Mutating a nanobody against a Cro/CI family transcriptional regulator

The target is a Cro/CI family transcriptional regulator from Comamonadaceae.

Target sequence: MKHEKIISDLGGVSEVARLCEVTPQAVSQWTGVNPENGEKREIPKARLMYLKAIRPDVFATTTASIDAEKAAA

Starting nanobody, numbered sequentially along the chain: QVQLQESGGGLVQAGGSLRLSCKASGITLRYYVTTWYRQAPGKERELVALIDVNGKTFTVDSVKGRFTISRDNVQNTVYLEMNNLKPEDTAVYYCNAQRPRSLPSYWGQGTQVTVSS

A model of the two together, with the target as the first chain:
Amino acid sequence: MKHEKIISDLGGVSEVARLCEVTPQAVSQWTGVNPENGEKREIPKARLMYLKAIRPDVFATTTASIDAEKAAA
Amino acid sequence: QVQLQESGGGLVQAGGSLRLSCKASGITLRYYVTTWYRQAPGKERELVALIDVNGKTFTVDSVKGRFTISRDNVQNTVYLEMNNLKPEDTAVYYCNAQRPRSLPSYWGQGTQVTVSS
């Protein structure tokens, strides 16, 4: 759910594809579930770090929410 | 007119070192996220390292400890220092500059790095 929300917050599959200069099909492979084991797919770490660097405004909000949840726990 | 010019590539033996440069004109790299990518024949382009507008860096695990990215704001140049090179590092290396929250990015033409065994 976390990485799918990141993609949504960035503007969806098409916008993330434009930001990373990859196809929307490539971005779609970063989401959904692995059909063999039901586990969710994730944004590759290198792409995630790039997205954090070019859209810090989106990740500052997401990071703050995660940090607030950890602090409250 | 924005230009990014990569240089510093070449042929080197395994275990050797190279320093790639990405010199910019028409933009000031201090305000851009600069990323080094590489692409080997028949493979997808992959991110190798980046430096953000605050100077924070990231390198991918396959090159961590061997490659170092840095920025010289006086020379308006970003470097990729590559040590202990391996044949699998053979690729065309591209720099990319992206102003946060802005599109499009800018690309250099690439510089070939060839590591012989």

All structures and binding effects described here are inferred by computation, not observed in experiments.

On this prediction, F58->L/L103->Y would make binding weaker. The binder's F58, in CDR2, lies against target K45, A46 and M49, while L103 in CDR3 has no regular partner. Leucine may cover that helical patch less fully, but the mutant cannot be placed reliably and neither mutation is tested alone.

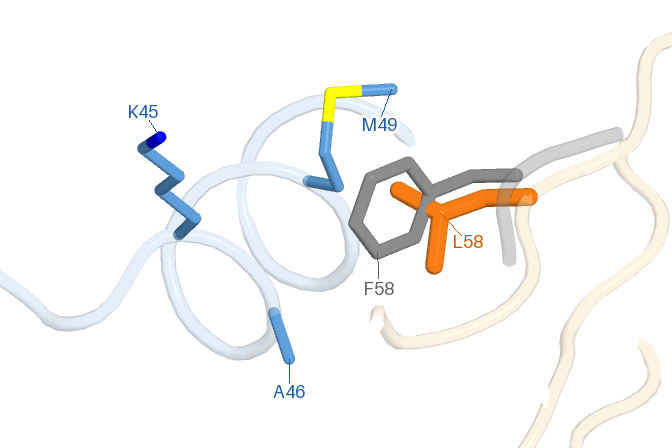
F58->L beside target K45, A46 and M49, with the old side chain gray, the new one orange and target residues blue. The close-ups each come from a single predicted structure, whose polar contacts are dashed; the text follows the consensus of the predictions, so the two can differ.

In the model, P100->F/L103->Y probably leaves the binder holding the target less tightly. P100, in CDR3, rests on target I54. Replacing it removes a backbone constraint and adds bulk, which may disturb the loop, though the mutant's position is too uncertain to show this.

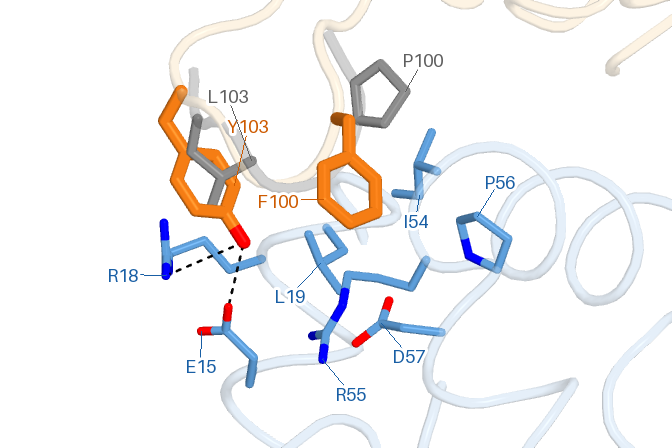
P100->F/L103->Y with target E15, R18, L19 and I54 to D57.

Judged against the parent sequence, still the starting design, the F58->W/L103->M mutant's predicted hold is neither firmer nor looser. Tryptophan covers target K45, A46 and M49 as phenylalanine did, and methionine reaches target R18. The patch appears to accept a larger aromatic ring, but neither mutation is kept.

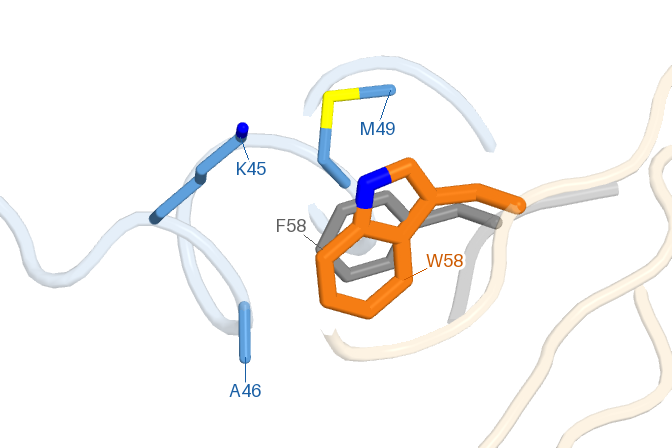
F58->W with target K45, A46 and M49.

Introducing V33->I/N96->E/S105->T is expected to lower binding sharply. In the parent sequence, V33 of CDR1 sits against target A53 and I54. In CDR3, N96 grazes target E21 and Y50, and S105 hydrogen-bonds to E21. A glutamate so near E21 could be repelled, but with three mutations and no dependable pose the cause stays open.

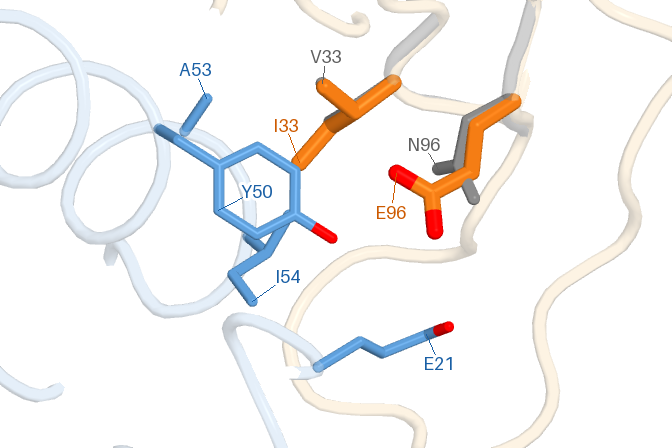
V33->I/N96->E laid onto the parent's pose, with target E21, Y50, A53 and I54.

On this prediction, L50->F/Q98->R would make binding stronger. At binder position 50 in CDR2, leucine meets only target Y50, whereas phenylalanine also covers M49 and A53. In CDR3, Q98 simply leans on target I54. Arginine keeps that contact, lies along L19, forms a salt bridge with E21 and hydrogen-bonds to Y50 and the L19 backbone. Its long stem suits the nonpolar residues, and its charged tip suits the polar groups beside them. This mutant becomes the parent sequence.

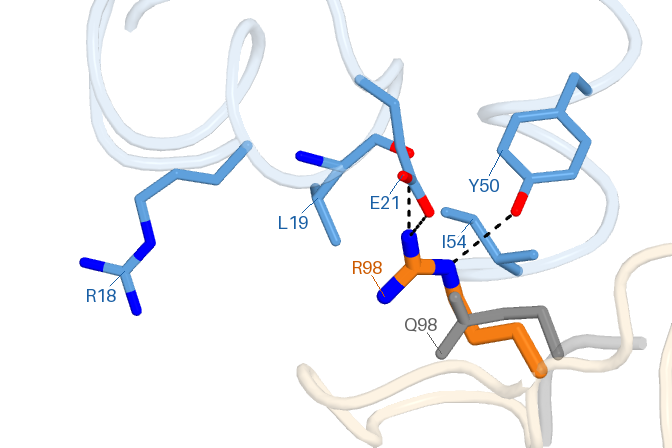
Q98->R with target R18, L19, E21, Y50 and I54.

The reversion F50->L probably leaves the modelled binder holding on about as tightly. Leucine gives up target M49 and A53, and binder V33 loses touch with target Y50, at no evident cost. Because R98 remains, this points to Q98->R as the main source of the preceding gain. The parent sequence keeps F50.

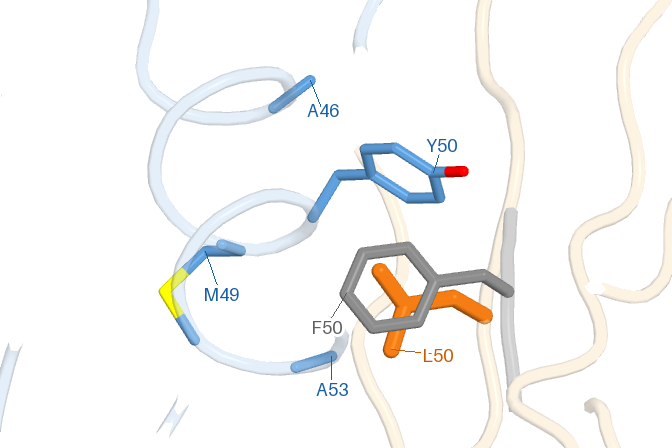
F50->L with target A46, M49, Y50 and A53.

Judged against the parent sequence, the V33->I/F50->I/R98->K mutant's computed hold is far looser. Binder I33 loses target Y50, and binder I50 loses A53. K98 retains only I54, with neither the salt bridge nor the hydrogen bonds of arginine. Positive charge alone apparently does not reproduce that network, although the isoleucines may share the blame.

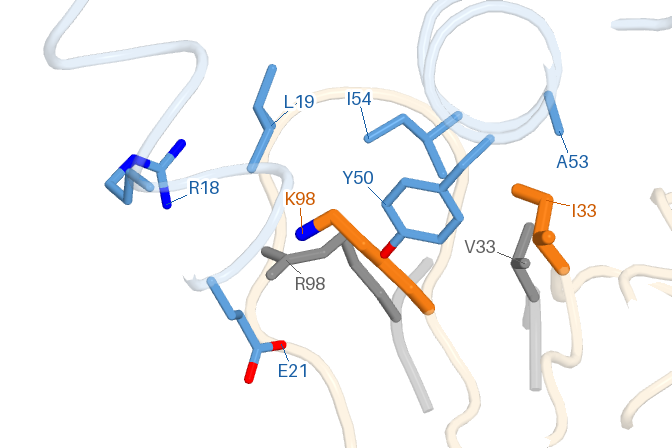
R98->K and V33->I with target R18, L19, E21, Y50, A53 and I54.

Introducing R101->G is expected to raise binding. This CDR3 arginine lies against target R55 and forms a salt bridge with D57. Glycine loses both contacts but keeps the backbone-to-backbone hydrogen bond with target I54, and neighboring binder S102 gains hydrogen bonds to target E15 and, through a backbone link, R18. A more flexible loop may settle better, enough to outweigh the lost bridge and the closer approach of binder R98 to the like-charged R18. G101 joins the parent sequence.

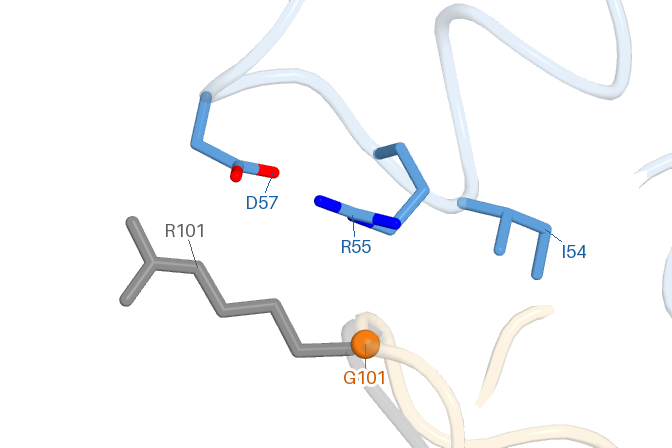
R101->G with target I54, R55 and D57.

On this prediction, Y31->R would make binding no different. Neither residue at this CDR1 position touches the target consistently, which fits the outcome. A hydrogen bond from binder R45 to the target's E21 backbone disappears without apparent penalty. The parent sequence is unchanged.

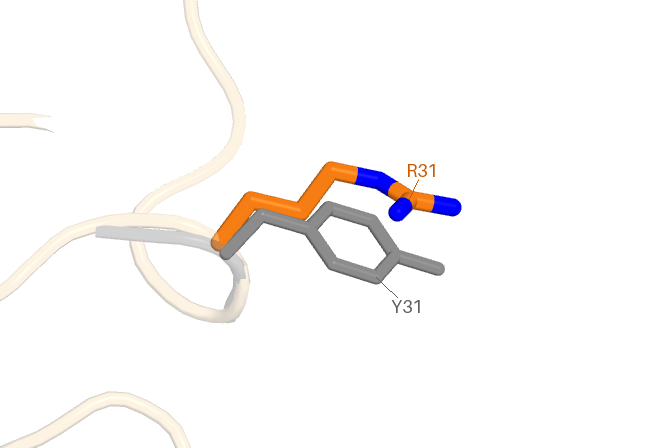
Y31->R, with no target residue close enough to be drawn.

In the model, D52->K/S102->K probably leaves the binder holding the target much less tightly. D52, in CDR2, only brushes target A53, while S102 bonds to E15 and R18. The mutations add considerable positive charge facing a surface that already carries arginines, but no reliable pose emerges to test that explanation.

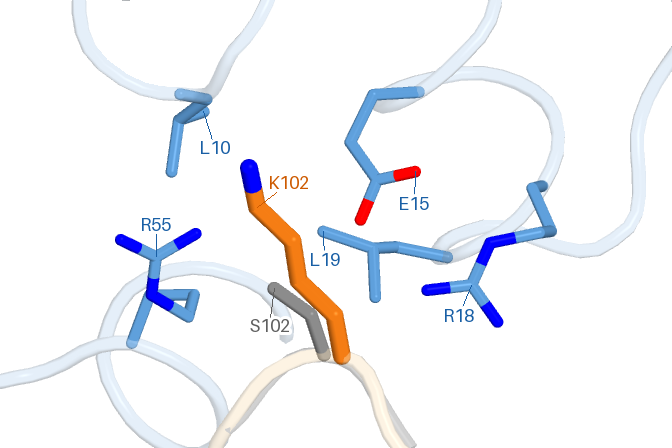
S102->K laid onto the parent's pose, with target L10, E15, R18, L19 and R55.

Judged against the parent sequence, the R98->K/S102->W/L103->I mutant's predicted hold is looser. K98 still lies on target L19 and I54 but again lacks arginine's polar links, and W102 loses serine's bonds to E15 and R18. I103 settles against R18, and binder N96 and W107 gain hydrogen bonds to E21, seemingly too little to compensate.

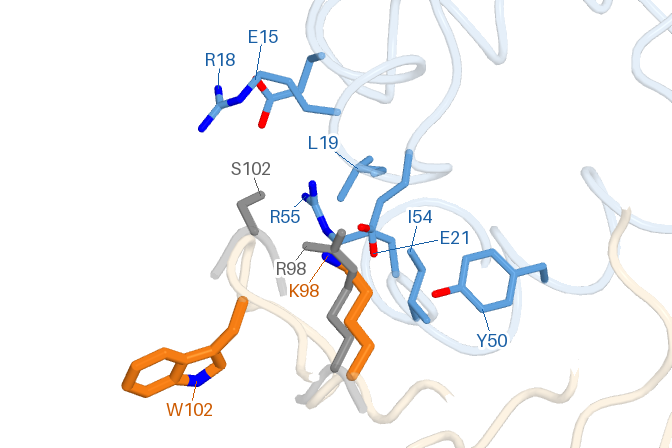
R98->K/S102->W with target E15, R18, L19, E21, Y50, I54 and R55.

Introducing N96->I/S102->E is expected to lower binding greatly. Neither new residue keeps a lasting contact, although binder Y37 now reaches target C20 and E21. Isoleucine puts a nonpolar group where asparagine bordered the acidic E21, and glutamate may be repelled by target E15, serine's former partner. Either could contribute.

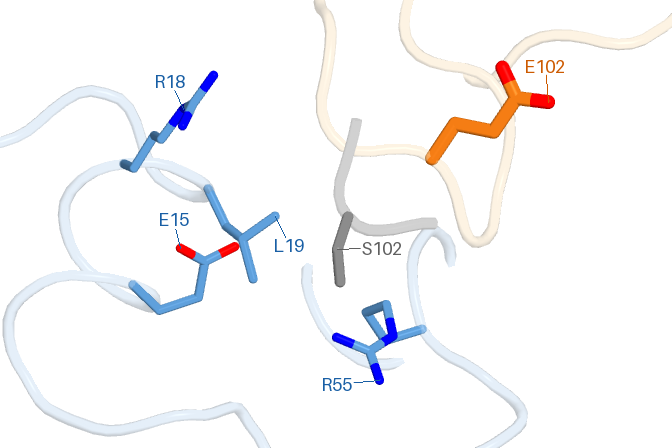
S102->E with target E15, R18, L19 and R55.

On this prediction, T35->N/L103->Y/P104->F would make binding much weaker. The original residues make only glancing contacts, T35 of CDR1 with target Y50, and L103 and P104 with target R18. Those contacts do not explain the loss, and the mutant has no trustworthy pose. T35 or P104 may help maintain the binder's own shape.

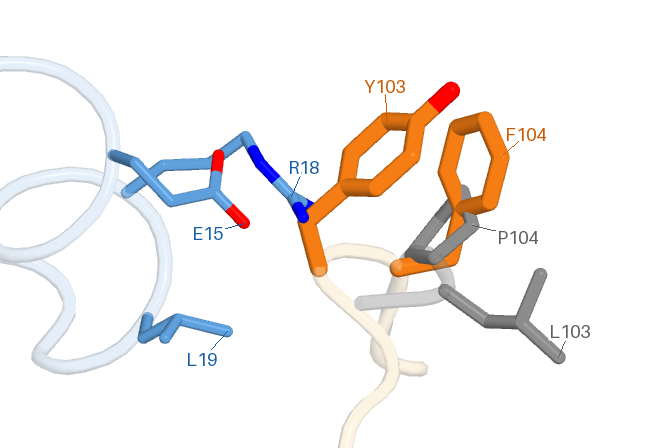
L103->Y/P104->F laid onto the parent's pose, with target E15, R18 and L19.

S102->R probably leaves the modelled binder holding on just as tightly. Arginine loses the hydrogen bond to target E15, keeps the backbone link with R18 and lies against R55 despite their like charges. Position 102 can therefore take a long, positive side chain, and the E15 bond seems dispensable. The parent sequence retains serine.

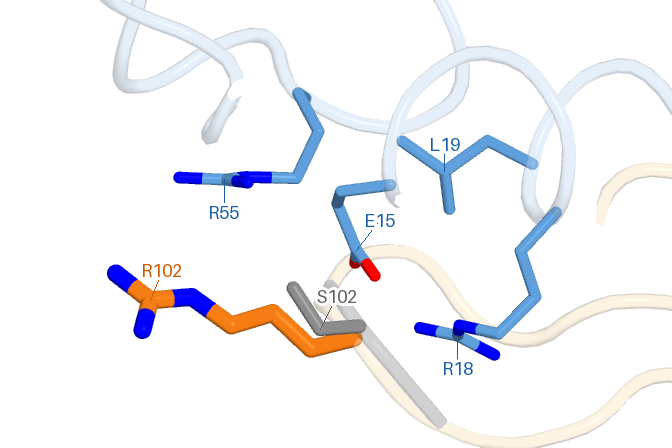
S102->R with target E15, R18, L19 and R55.

Judged against the parent sequence, the P100->Y/S102->K/L103->P mutant's computed hold is looser. Tyrosine lies against target I54 and P56, where proline by now only skims A53 and I54, and P103 stays marginal at R18. However, K102 loses serine's bonds, and binder G101 loses its backbone bond to I54. The loop appears to trade precise backbone pairing for side-chain contact, unprofitably.

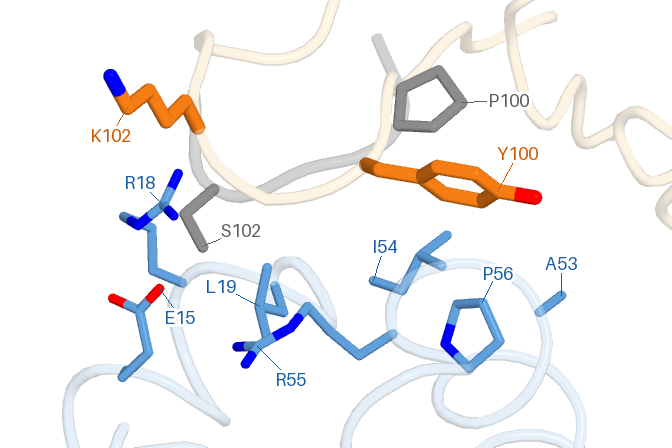
P100->Y/S102->K with target E15, R18, L19 and A53 to P56.

Introducing F50->M/N96->G is expected to lower binding steeply, and the mutant cannot be positioned with confidence. Methionine replaces the ring covering target M49, Y50 and A53, while glycine removes the side chain near E21. Since leucine is tolerated at binder position 50, losing aromaticity is an unlikely explanation by itself. Glycine may loosen the base of CDR3.

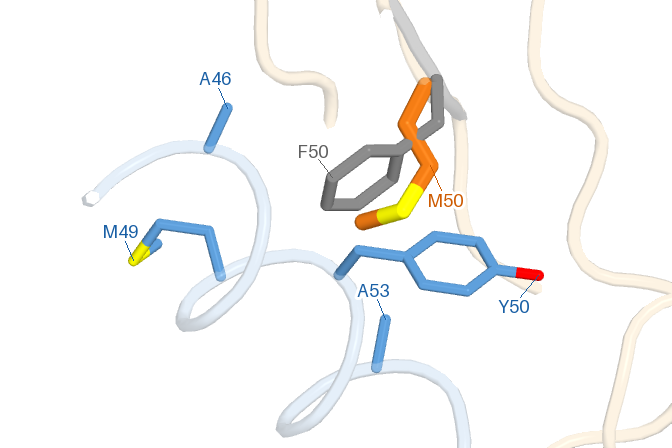
F50->M laid onto the parent's pose, with target A46, M49, Y50 and A53.

On this prediction, P100->V would leave binding about the same. Valine exchanges proline's faint contacts with target A53 and I54 for one with P56. Proline's rigidity thus seems unnecessary, and a compact nonpolar residue serves equally well. The parent sequence stays as it is.

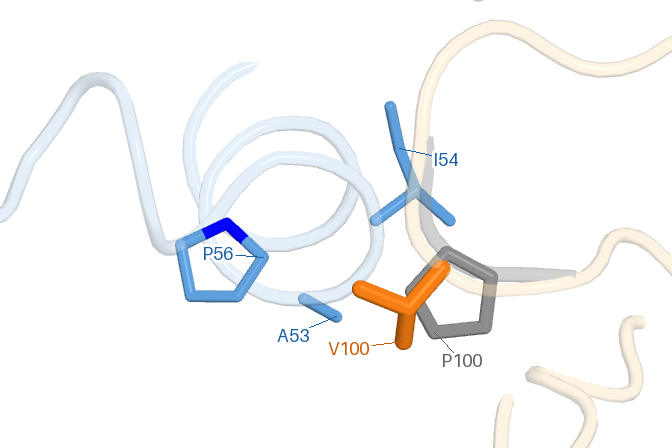
P100->V with target A53, I54 and P56.

In the model, F50->Y/S105->T probably leaves the binder holding the target far less tightly. Tyrosine adds a hydroxyl to the ring facing the largely nonpolar target M49, Y50 and A53, and threonine adds a methyl beside the hydroxyl that bonds to E21. Either could crowd a close fit, but the pose is too uncertain to say which.

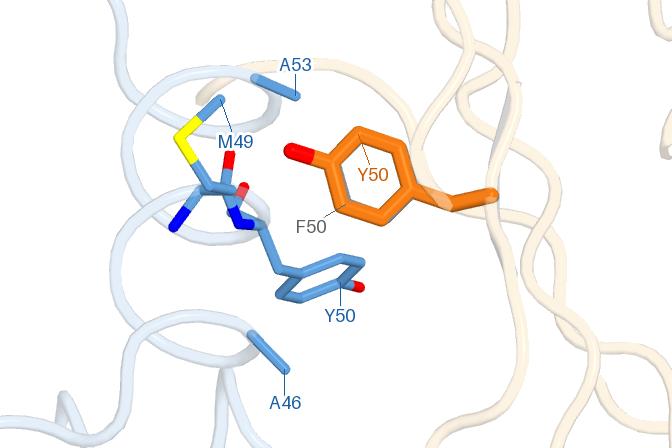
F50->Y laid onto the parent's pose, with target A46, M49, Y50 and A53.

Judged against the parent sequence, the Y31->R/P100->V/L103->Y mutant's predicted hold is firmer. R31 remains clear of the target, and V100 meets target P56. Y103 makes a backbone hydrogen bond with target R18, which leucine scarcely reached, while binder Y37 and N96 engage E21. The first two mutations are each neutral alone, suggesting that Y103 matters, by itself or in combination. Its earlier appearances in losing mutants all involve other partners. All three mutations are kept.

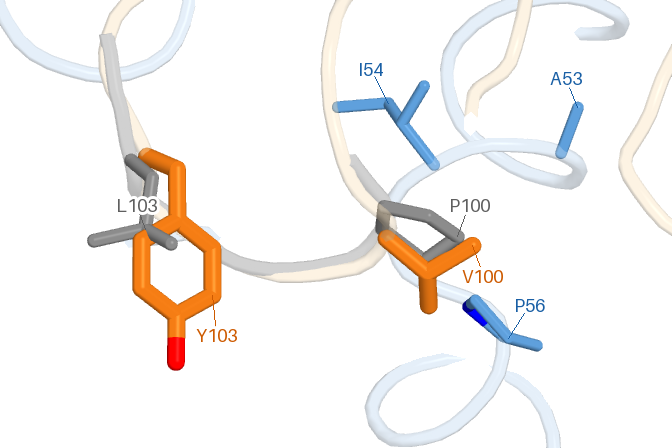
P100->V and L103->Y with target A53, I54 and P56.

This last mutant is the best design overall, with a confidently modelled interface and predicted binding far stronger than at the start. It carries Y31->R/L50->F/Q98->R/P100->V/R101->G/L103->Y.

Final sequence: QVQLQESGGGLVQAGGSLRLSCKASGITLRRYVTTWYRQAPGKERELVAFIDVNGKTFTVDSVKGRFTISRDNVQNTVYLEMNNLKPEDTAVYYCNARRVGSYPSYWGQGTQVTVSS

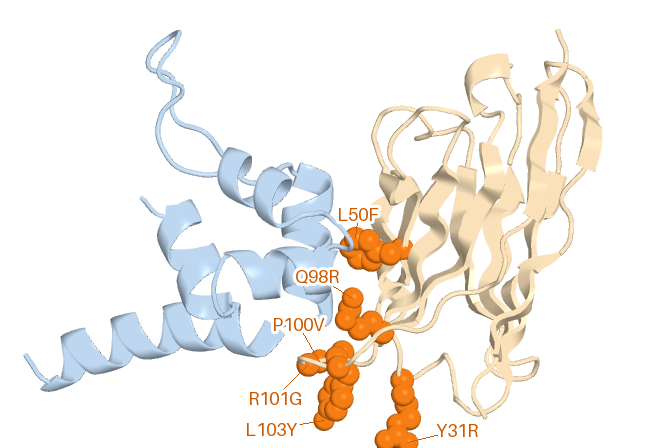
The final complex, with the target pale blue, the binder pale orange and side chains that differ from the start as orange spheres.

Against this target, the predictions favor arginine at binder position 98, spanning target L19 and I54 while bonding to E21, Y50 and the backbone at R18 and L19. They favor small polar residues, the binder's N96 and S105, as further partners for E21. The target surface from K45 to I54 suits nonpolar side chains: valine at binder position 33, phenylalanine or leucine at 50, and an aromatic ring at 58. Along CDR3, the preferred pattern is proline or valine at 100, glycine at 101 and serine or arginine at 102, preserving the backbone bonds with target I54 and R18. Tyrosine at 103 is favored in the company of R31 and V100.

The predictions disfavor mutants with lysine at 98, aromatic residues at 100, lysine, glutamate or tryptophan at 102, or isoleucine, methionine or tyrosine at 50. The same holds for V33->I, S105->T and the replacements tried for N96. Each of these appears only alongside other mutations, so they are cautions rather than individually established penalties.